Side-chain choices for a minibinder against a glyoxalase-like protein

This site on a glyoxalase-like domain-containing protein from Micromonosporaceae posed a twofold chemical problem. Its strand edges offered backbone groups in need of hydrogen-bond partners, while the surface beside them mixed nonpolar side chains with charged ones. A 94-residue minibinder had to accommodate both. All structures and binding effects here were computed, and none was measured.

Target sequence: MSERFVIHLPVVANDLLSAQRLARVVAHWTHVLPQTEPGGATVSREDDQNVRHWVFCDRIMDGGRRCLLRPDHDGACSRRPGRR

Starting binder: NHHHVIGLPVFAKSKKARKRLMRKFKILPDVMAEVMNELGVKASVEVDAKGNVSLVIILKDDAKTEKLEAVEEVLRKRYLKLNAVAEAEEAANN

Structure prediction before any mutation:
Amino acid sequence: MSERFVIHLPVVANDLLSAQRLARVVAHWTHVLPQTEPGGATVSREDDQNVRHWVFCDRIMDGGRRCLLRPDHDGACSRRPGRR
Amino acid sequence: NHHHVIGLPVFAKSKKARKRLMRKFKILPDVMAEVMNELGVKASVEVDAKGNVSLVIILKDDAKTEKLEAVEEVLRKRYLKLNAVAEAEEAANN
């Protein structure tokens, strides 16, 4: 039985949007590890960690993998996120 | 407040698998910081007394979008090398 846990990485960024952009880079980088769930990545302000902001779309695609596009993207879900 | 925390969900089937995964994650921040600094994005790695690793990245303006894409591409190539090194170290320690 697999155990789920969360790796936490502190970051300094000008605002939440910038932190989310950085989180997308980190998630894509770790994606090559099969144990990761990059579509489930979140960002929190350090002083308000009970509020977790999604980095990607919150939908699950065929095959059980999560969409890697930004939240509220247009069009079909995909694992090849763009700049949008 | 410029301080944030990235949460990355991961899965492990056993304590042994979790230790192997954590070893790979201990190497990741160093490689990421190296690539970021090479491309002009200030980054450092901090390790506390318990061995918890923190990646401190300073991203000051929106003009850095192209730099982050370049970082992502370089990291993608280097991540394959990092994984191979971690696997070789694991094999050598058995």

Each design was compared with its parent, the best binder up to that point. Residues belong to the binder unless identified as the target's.

The first design was V10A-containing and paired two smaller side chains, V10→A + L75→V. V10, in the first strand, had touched target F5, I7 and T36, and L75, in the second helix, target W29. When both were introduced, the predicted complex was far weaker. No reliable binding geometry emerged, so contacts could not explain the loss or assign it to either replacement.

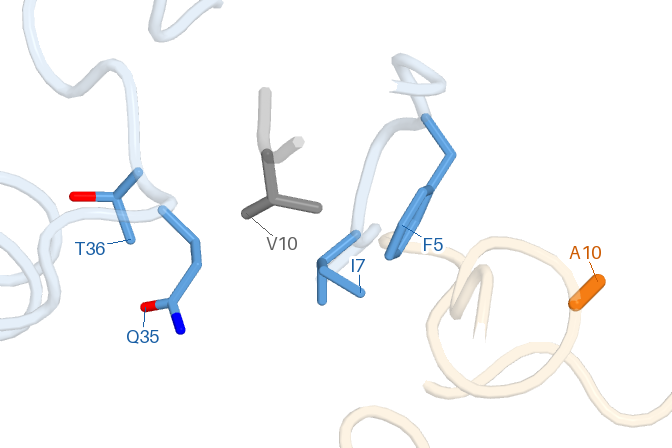
V10→A overlaid on the parent's pose, with the old side chain gray, the new one orange, and target F5, I7, Q35 and T36 blue. Each close-up shows one of several predicted models, with close polar atoms joined by dashes; the text goes by what most predictions agree on, which may be fewer bonds.

I6→W + V10→N changed V10 together with its strand neighbor I6, which had nestled among target L9, V11, L22 and A23. The pair was expected to weaken the complex greatly. The binder could not be placed with confidence. Tryptophan may have crowded its site, or asparagine may have suited nonpolar surroundings poorly.

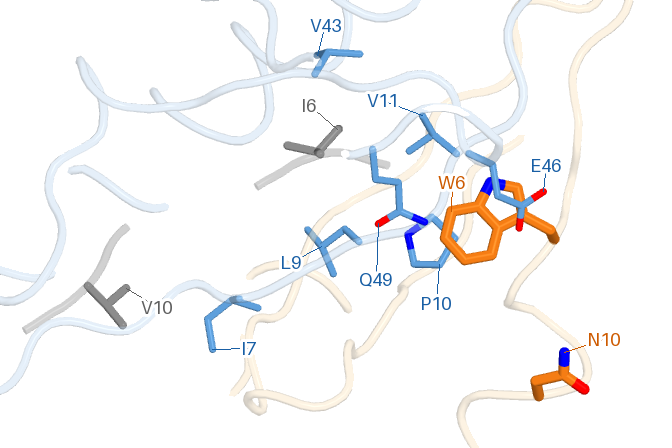
I6→W + V10→N overlaid on the parent's pose, near target I7, L9, P10 and V11.

In H4→F + Y79→F, the histidine had lain against target D15, L16, A19 and V43 through R45, and the tyrosine against target W29, V32 and L33. Predicted binding held about steady, and the parent stayed. F4 filled much the same site and F79 kept the same partners, suggesting that the tyrosine hydroxyl contributed little.

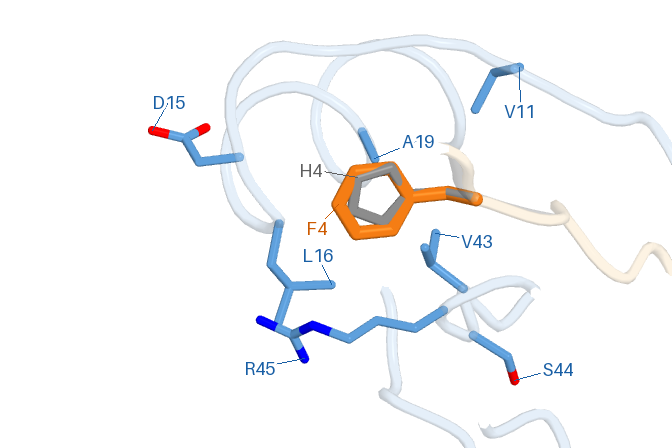
H4→F among target D15, L16, A19 and V43.

I6→A + L21→G trimmed I6 within its nonpolar cluster and removed a first-helix side chain that had touched target Q35. With these replacements, the modelled complex was much weaker. No dependable pose remained. Lost packing at position 6 or a helix loosened by glycine could have been responsible.

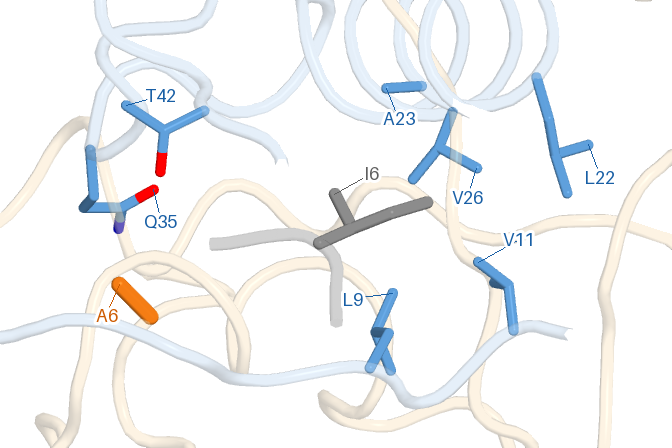
I6→A overlaid on the parent's pose, near target L9, V11, L22 and A23.

H4→F + V10→A revisited the strand positions beside target L16 and F5, respectively. It was expected to leave the complex essentially unchanged, and was not kept. F4 added target A13, while A10 retained valine's partners and backbone hydrogen bond. Alanine could therefore fit at position 10, at least alongside F4.

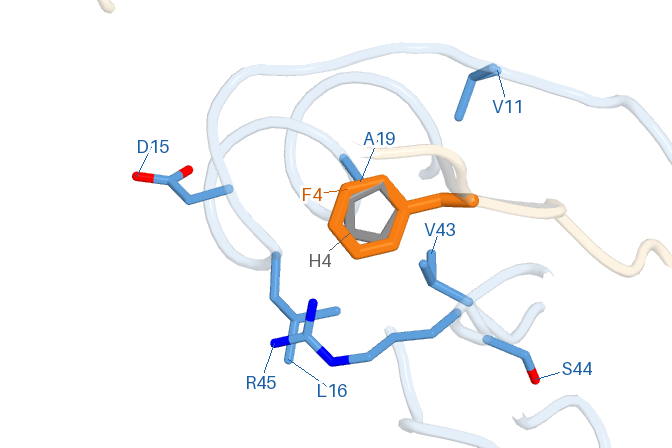
H4→F beside target V11, L16, A19 and R45.

V5→N + I6→V altered V5, which had touched target H8 and E46, and shortened I6 beside target L9 and V11. Computed binding deteriorated sharply. No trustworthy placement was found. Asparagine favors strands less than valine does, and the shorter V6 may have underfilled its site, but the effects were not separated.

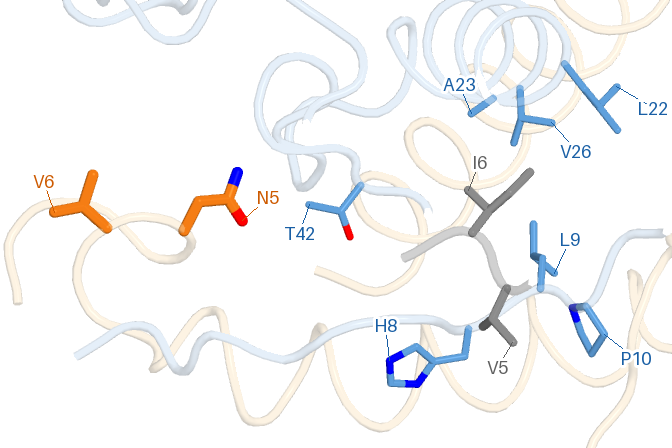
V5→N + I6→V overlaid on the parent's pose, near target H8, L9, L22 and A23.

P9→E + V10→Q replaced a proline that had rested on target G40 and the valine beside target F5 and I7. Once both were introduced, the predicted complex was far weaker. Its geometry was uncertain. Losing proline's rigidity or burying polar groups may have disturbed the strand pairing.

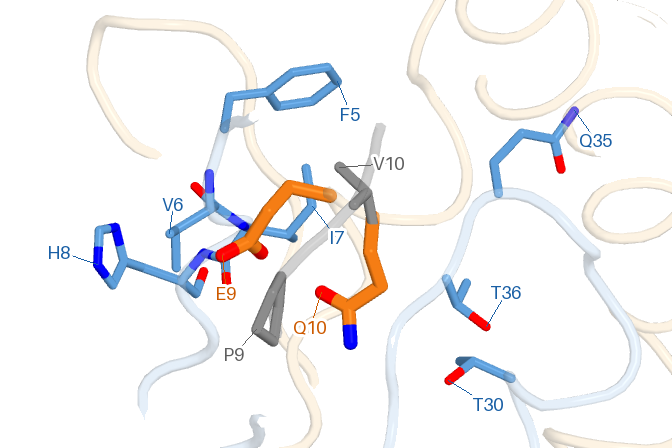
P9→E + V10→Q overlaid on the parent's pose, near target F5, I7, Q35 and T36.

In L59→V + V71→K, third-strand L59 had touched target S18 and hydrogen-bonded through its backbone to target N14, while V71 had only grazed target V25. The pair was expected to strengthen the complex greatly, and this design became the parent. V59 made a backbone-to-backbone hydrogen bond with target V12 and packed against target A13, whereas K71 merely brushed target W29. Valine's preference for strands plausibly improved the pairing, although a contribution from lysine could not be excluded.

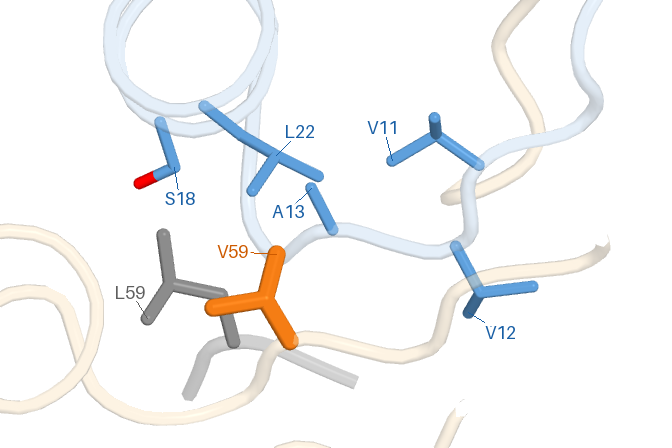
L59→V beside target V11, V12, A13 and S18.

P29→F + L75→V changed a first-helix proline with no steady target contact and the leucine on target W29. Predicted binding improved, and both replacements were carried forward. F29 reached target I7 and L9, and V75 stayed on target W29. Phenylalanine probably covered more nonpolar surface and may have regularized the helix, though it was not tested alone. V75 was evidently acceptable in this setting.

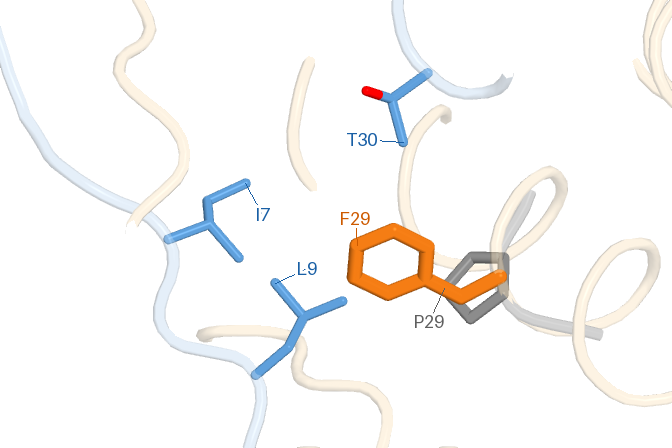
P29→F beside target I7, L9 and T30.

L8→V + I58→L altered strand residues that had touched target T30 and V12, respectively. With both in place, the modelled complex was little different, and the parent stayed. V8 lost that packing but kept its backbone bond to target I7, and L58 still met target V12. Preserved strand pairing may have been enough.

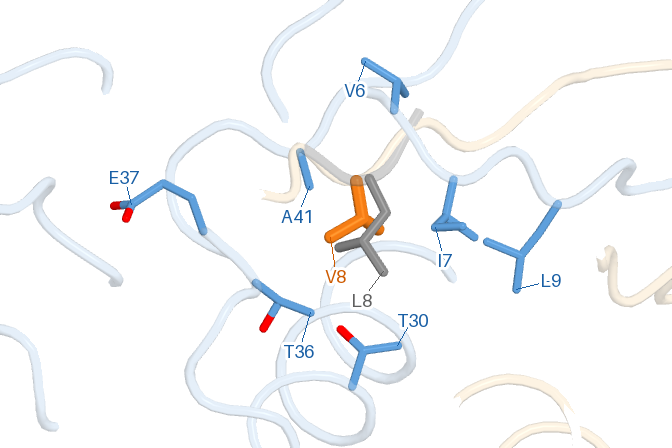
L8→V near target I7, L9, T30 and T36.

In H2→Y + L21→K, H2 had paired with the backbone of target A13 and touched target N14, while L21 had met target Q35. The combination was expected to weaken the complex, and was dropped. Y2 only skimmed target V12, whereas K21 kept leucine's partner. Fraying at the strand's end was a plausible cause, although the lysine may also have cost something.

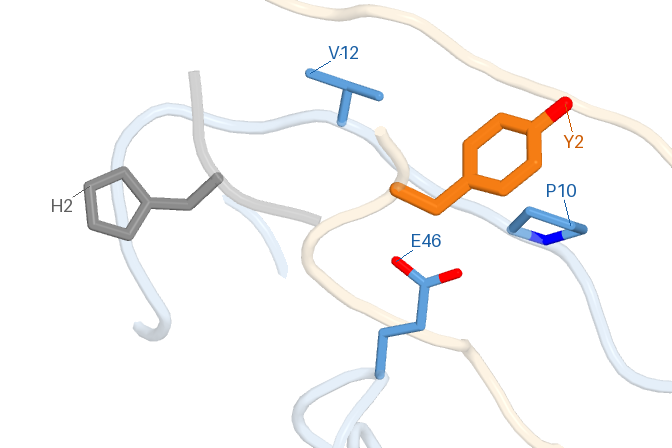
H2→Y near target P10, V12 and E46, with the parent overlaid on the new pose.

V5→I + L68→K changed the valine on target H8 and a second-helix leucine on target W29. Predicted binding deteriorated greatly. I5 kept its backbone bond and added target P10, but K68 had no stable partner. Removing nonpolar cover from the target's tryptophan seemed the likelier cause, though neither replacement was isolated.

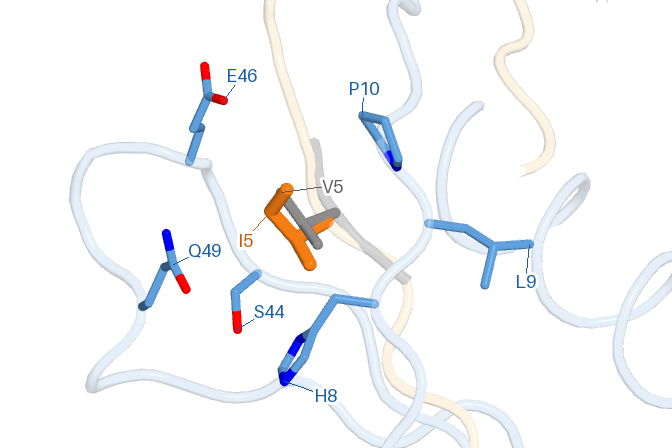
V5→I beside target H8, P10, S44 and E46.

H4→F + F29→Y altered the histidine near target L16 and A19 and the ring on target I7 and L9. When both were introduced, the computed complex was about as tight, and neither was kept. F4 again added target A13, while Y29 touched its partners only lightly. The effects may have been small or may have offset each other.

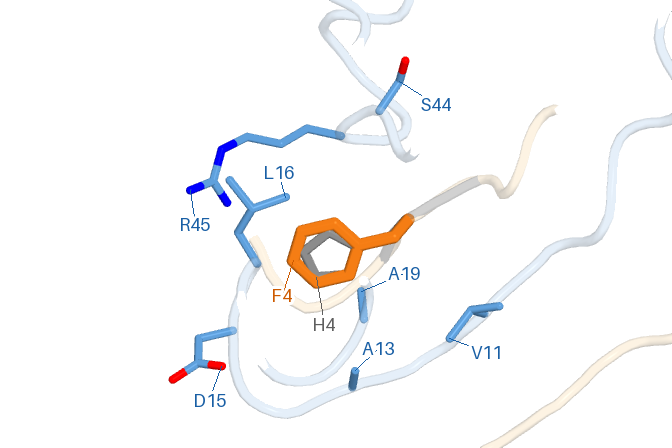
H4→F among target A13, D15, L16 and A19.

F11→R + I58→E put charges where F11 had touched target S2 and R4, and I58 target V12. This was expected to leave the complex roughly unchanged, so the parent remained. R11 formed a salt bridge with target E37 but approached the like-charged target R4, perhaps cancelling the benefit. E58 still lay against target V12.

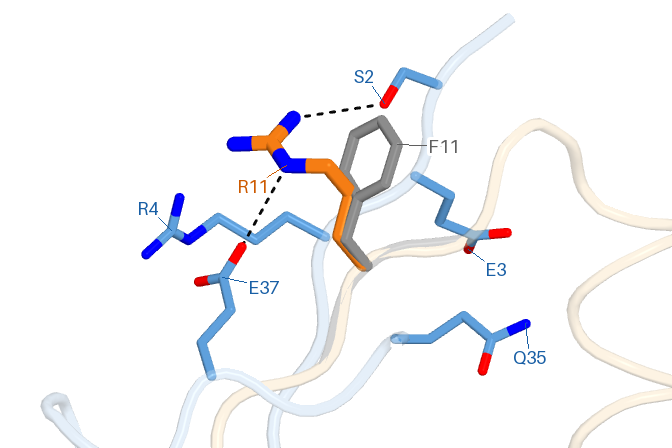
F11→R near target S2, R4, Q35 and E37.

In R18→Y + T65→S, first-helix R18 had made a salt bridge with target E3 and touched target F5, while second-helix T65 had met target R21 and L22. Modelled binding held about steady, and the parent stayed. Y18 retained only target F5, and S65 only target R21. The salt bridge appeared dispensable, possibly because packing shifted along the first strand.

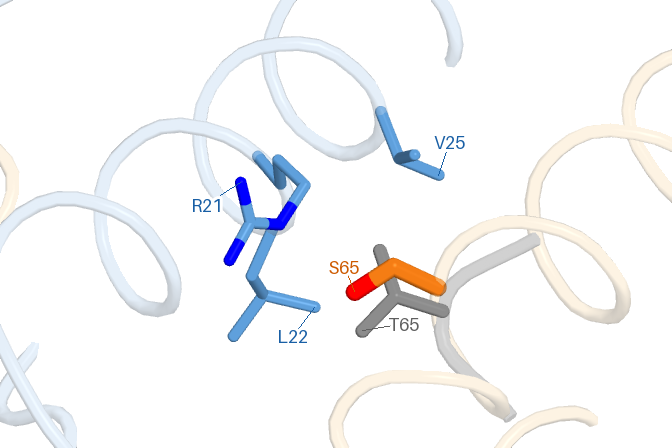
T65→S beside target R21, L22 and V25.

S14→N + S54→A changed a loop serine that had grazed target M1 and S2, and a third-strand serine hydrogen-bonded to the backbone of target H8. With these replacements, the predicted complex was much the same, and neither was adopted. Both new residues made only glancing contacts, suggesting that the lost hydrogen bond mattered little.

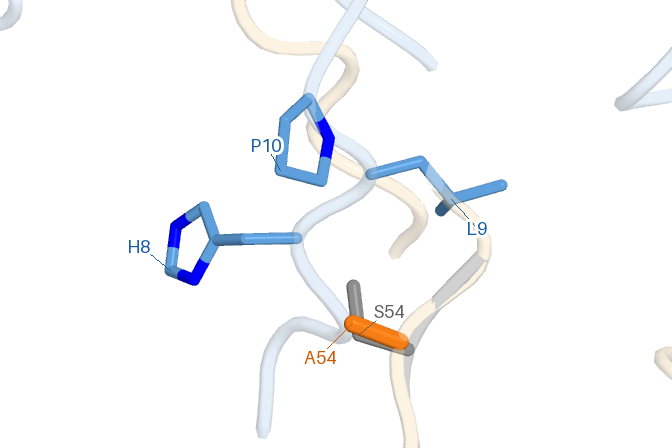
S54→A near target H8, L9 and P10.

The best design overall carried L59→V + V71→K + P29→F + L75→V, and its predicted binding was far better than that of the start.

Final binder: NHHHVIGLPVFAKSKKARKRLMRKFKILFDVMAEVMNELGVKASVEVDAKGNVSLVIIVKDDAKTEKLEAKEEVVRKRYLKLNAVAEAEEAANN

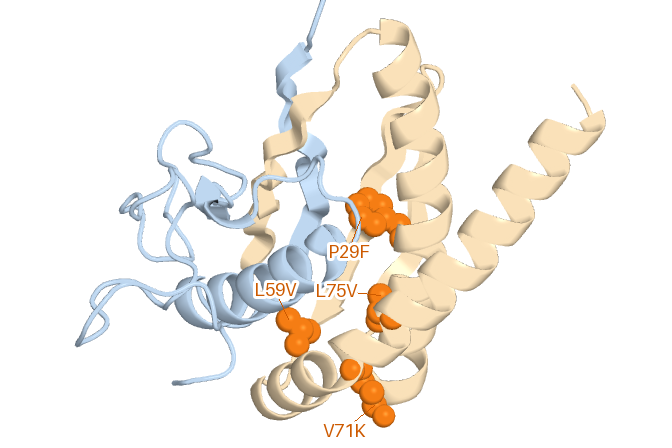
The final complex, with the target pale blue, the binder pale orange and the side chains that differ from the start as orange spheres.

The predictions favored a binder that paired backbones with the target along positions 2 through 12 and at I57 and V59, with nonpolar packing around those strands. They favored isoleucine at 6, a small nonpolar residue at 10 and strand-forming valine at 59, together with phenylalanine at 29 against target I7 and L9 and leucine at 68 against target W29. Position 4 accepted histidine or phenylalanine, and positions 8, 11, 14, 18, 54, 58 and 79 tolerated the alternatives tried.

They disfavored designs that resized I6, put polar side chains at 5, 9 or 10, placed lysine at 68, or replaced H2 or L21. Because all replacements came in pairs, these preferences at single positions remained inferences.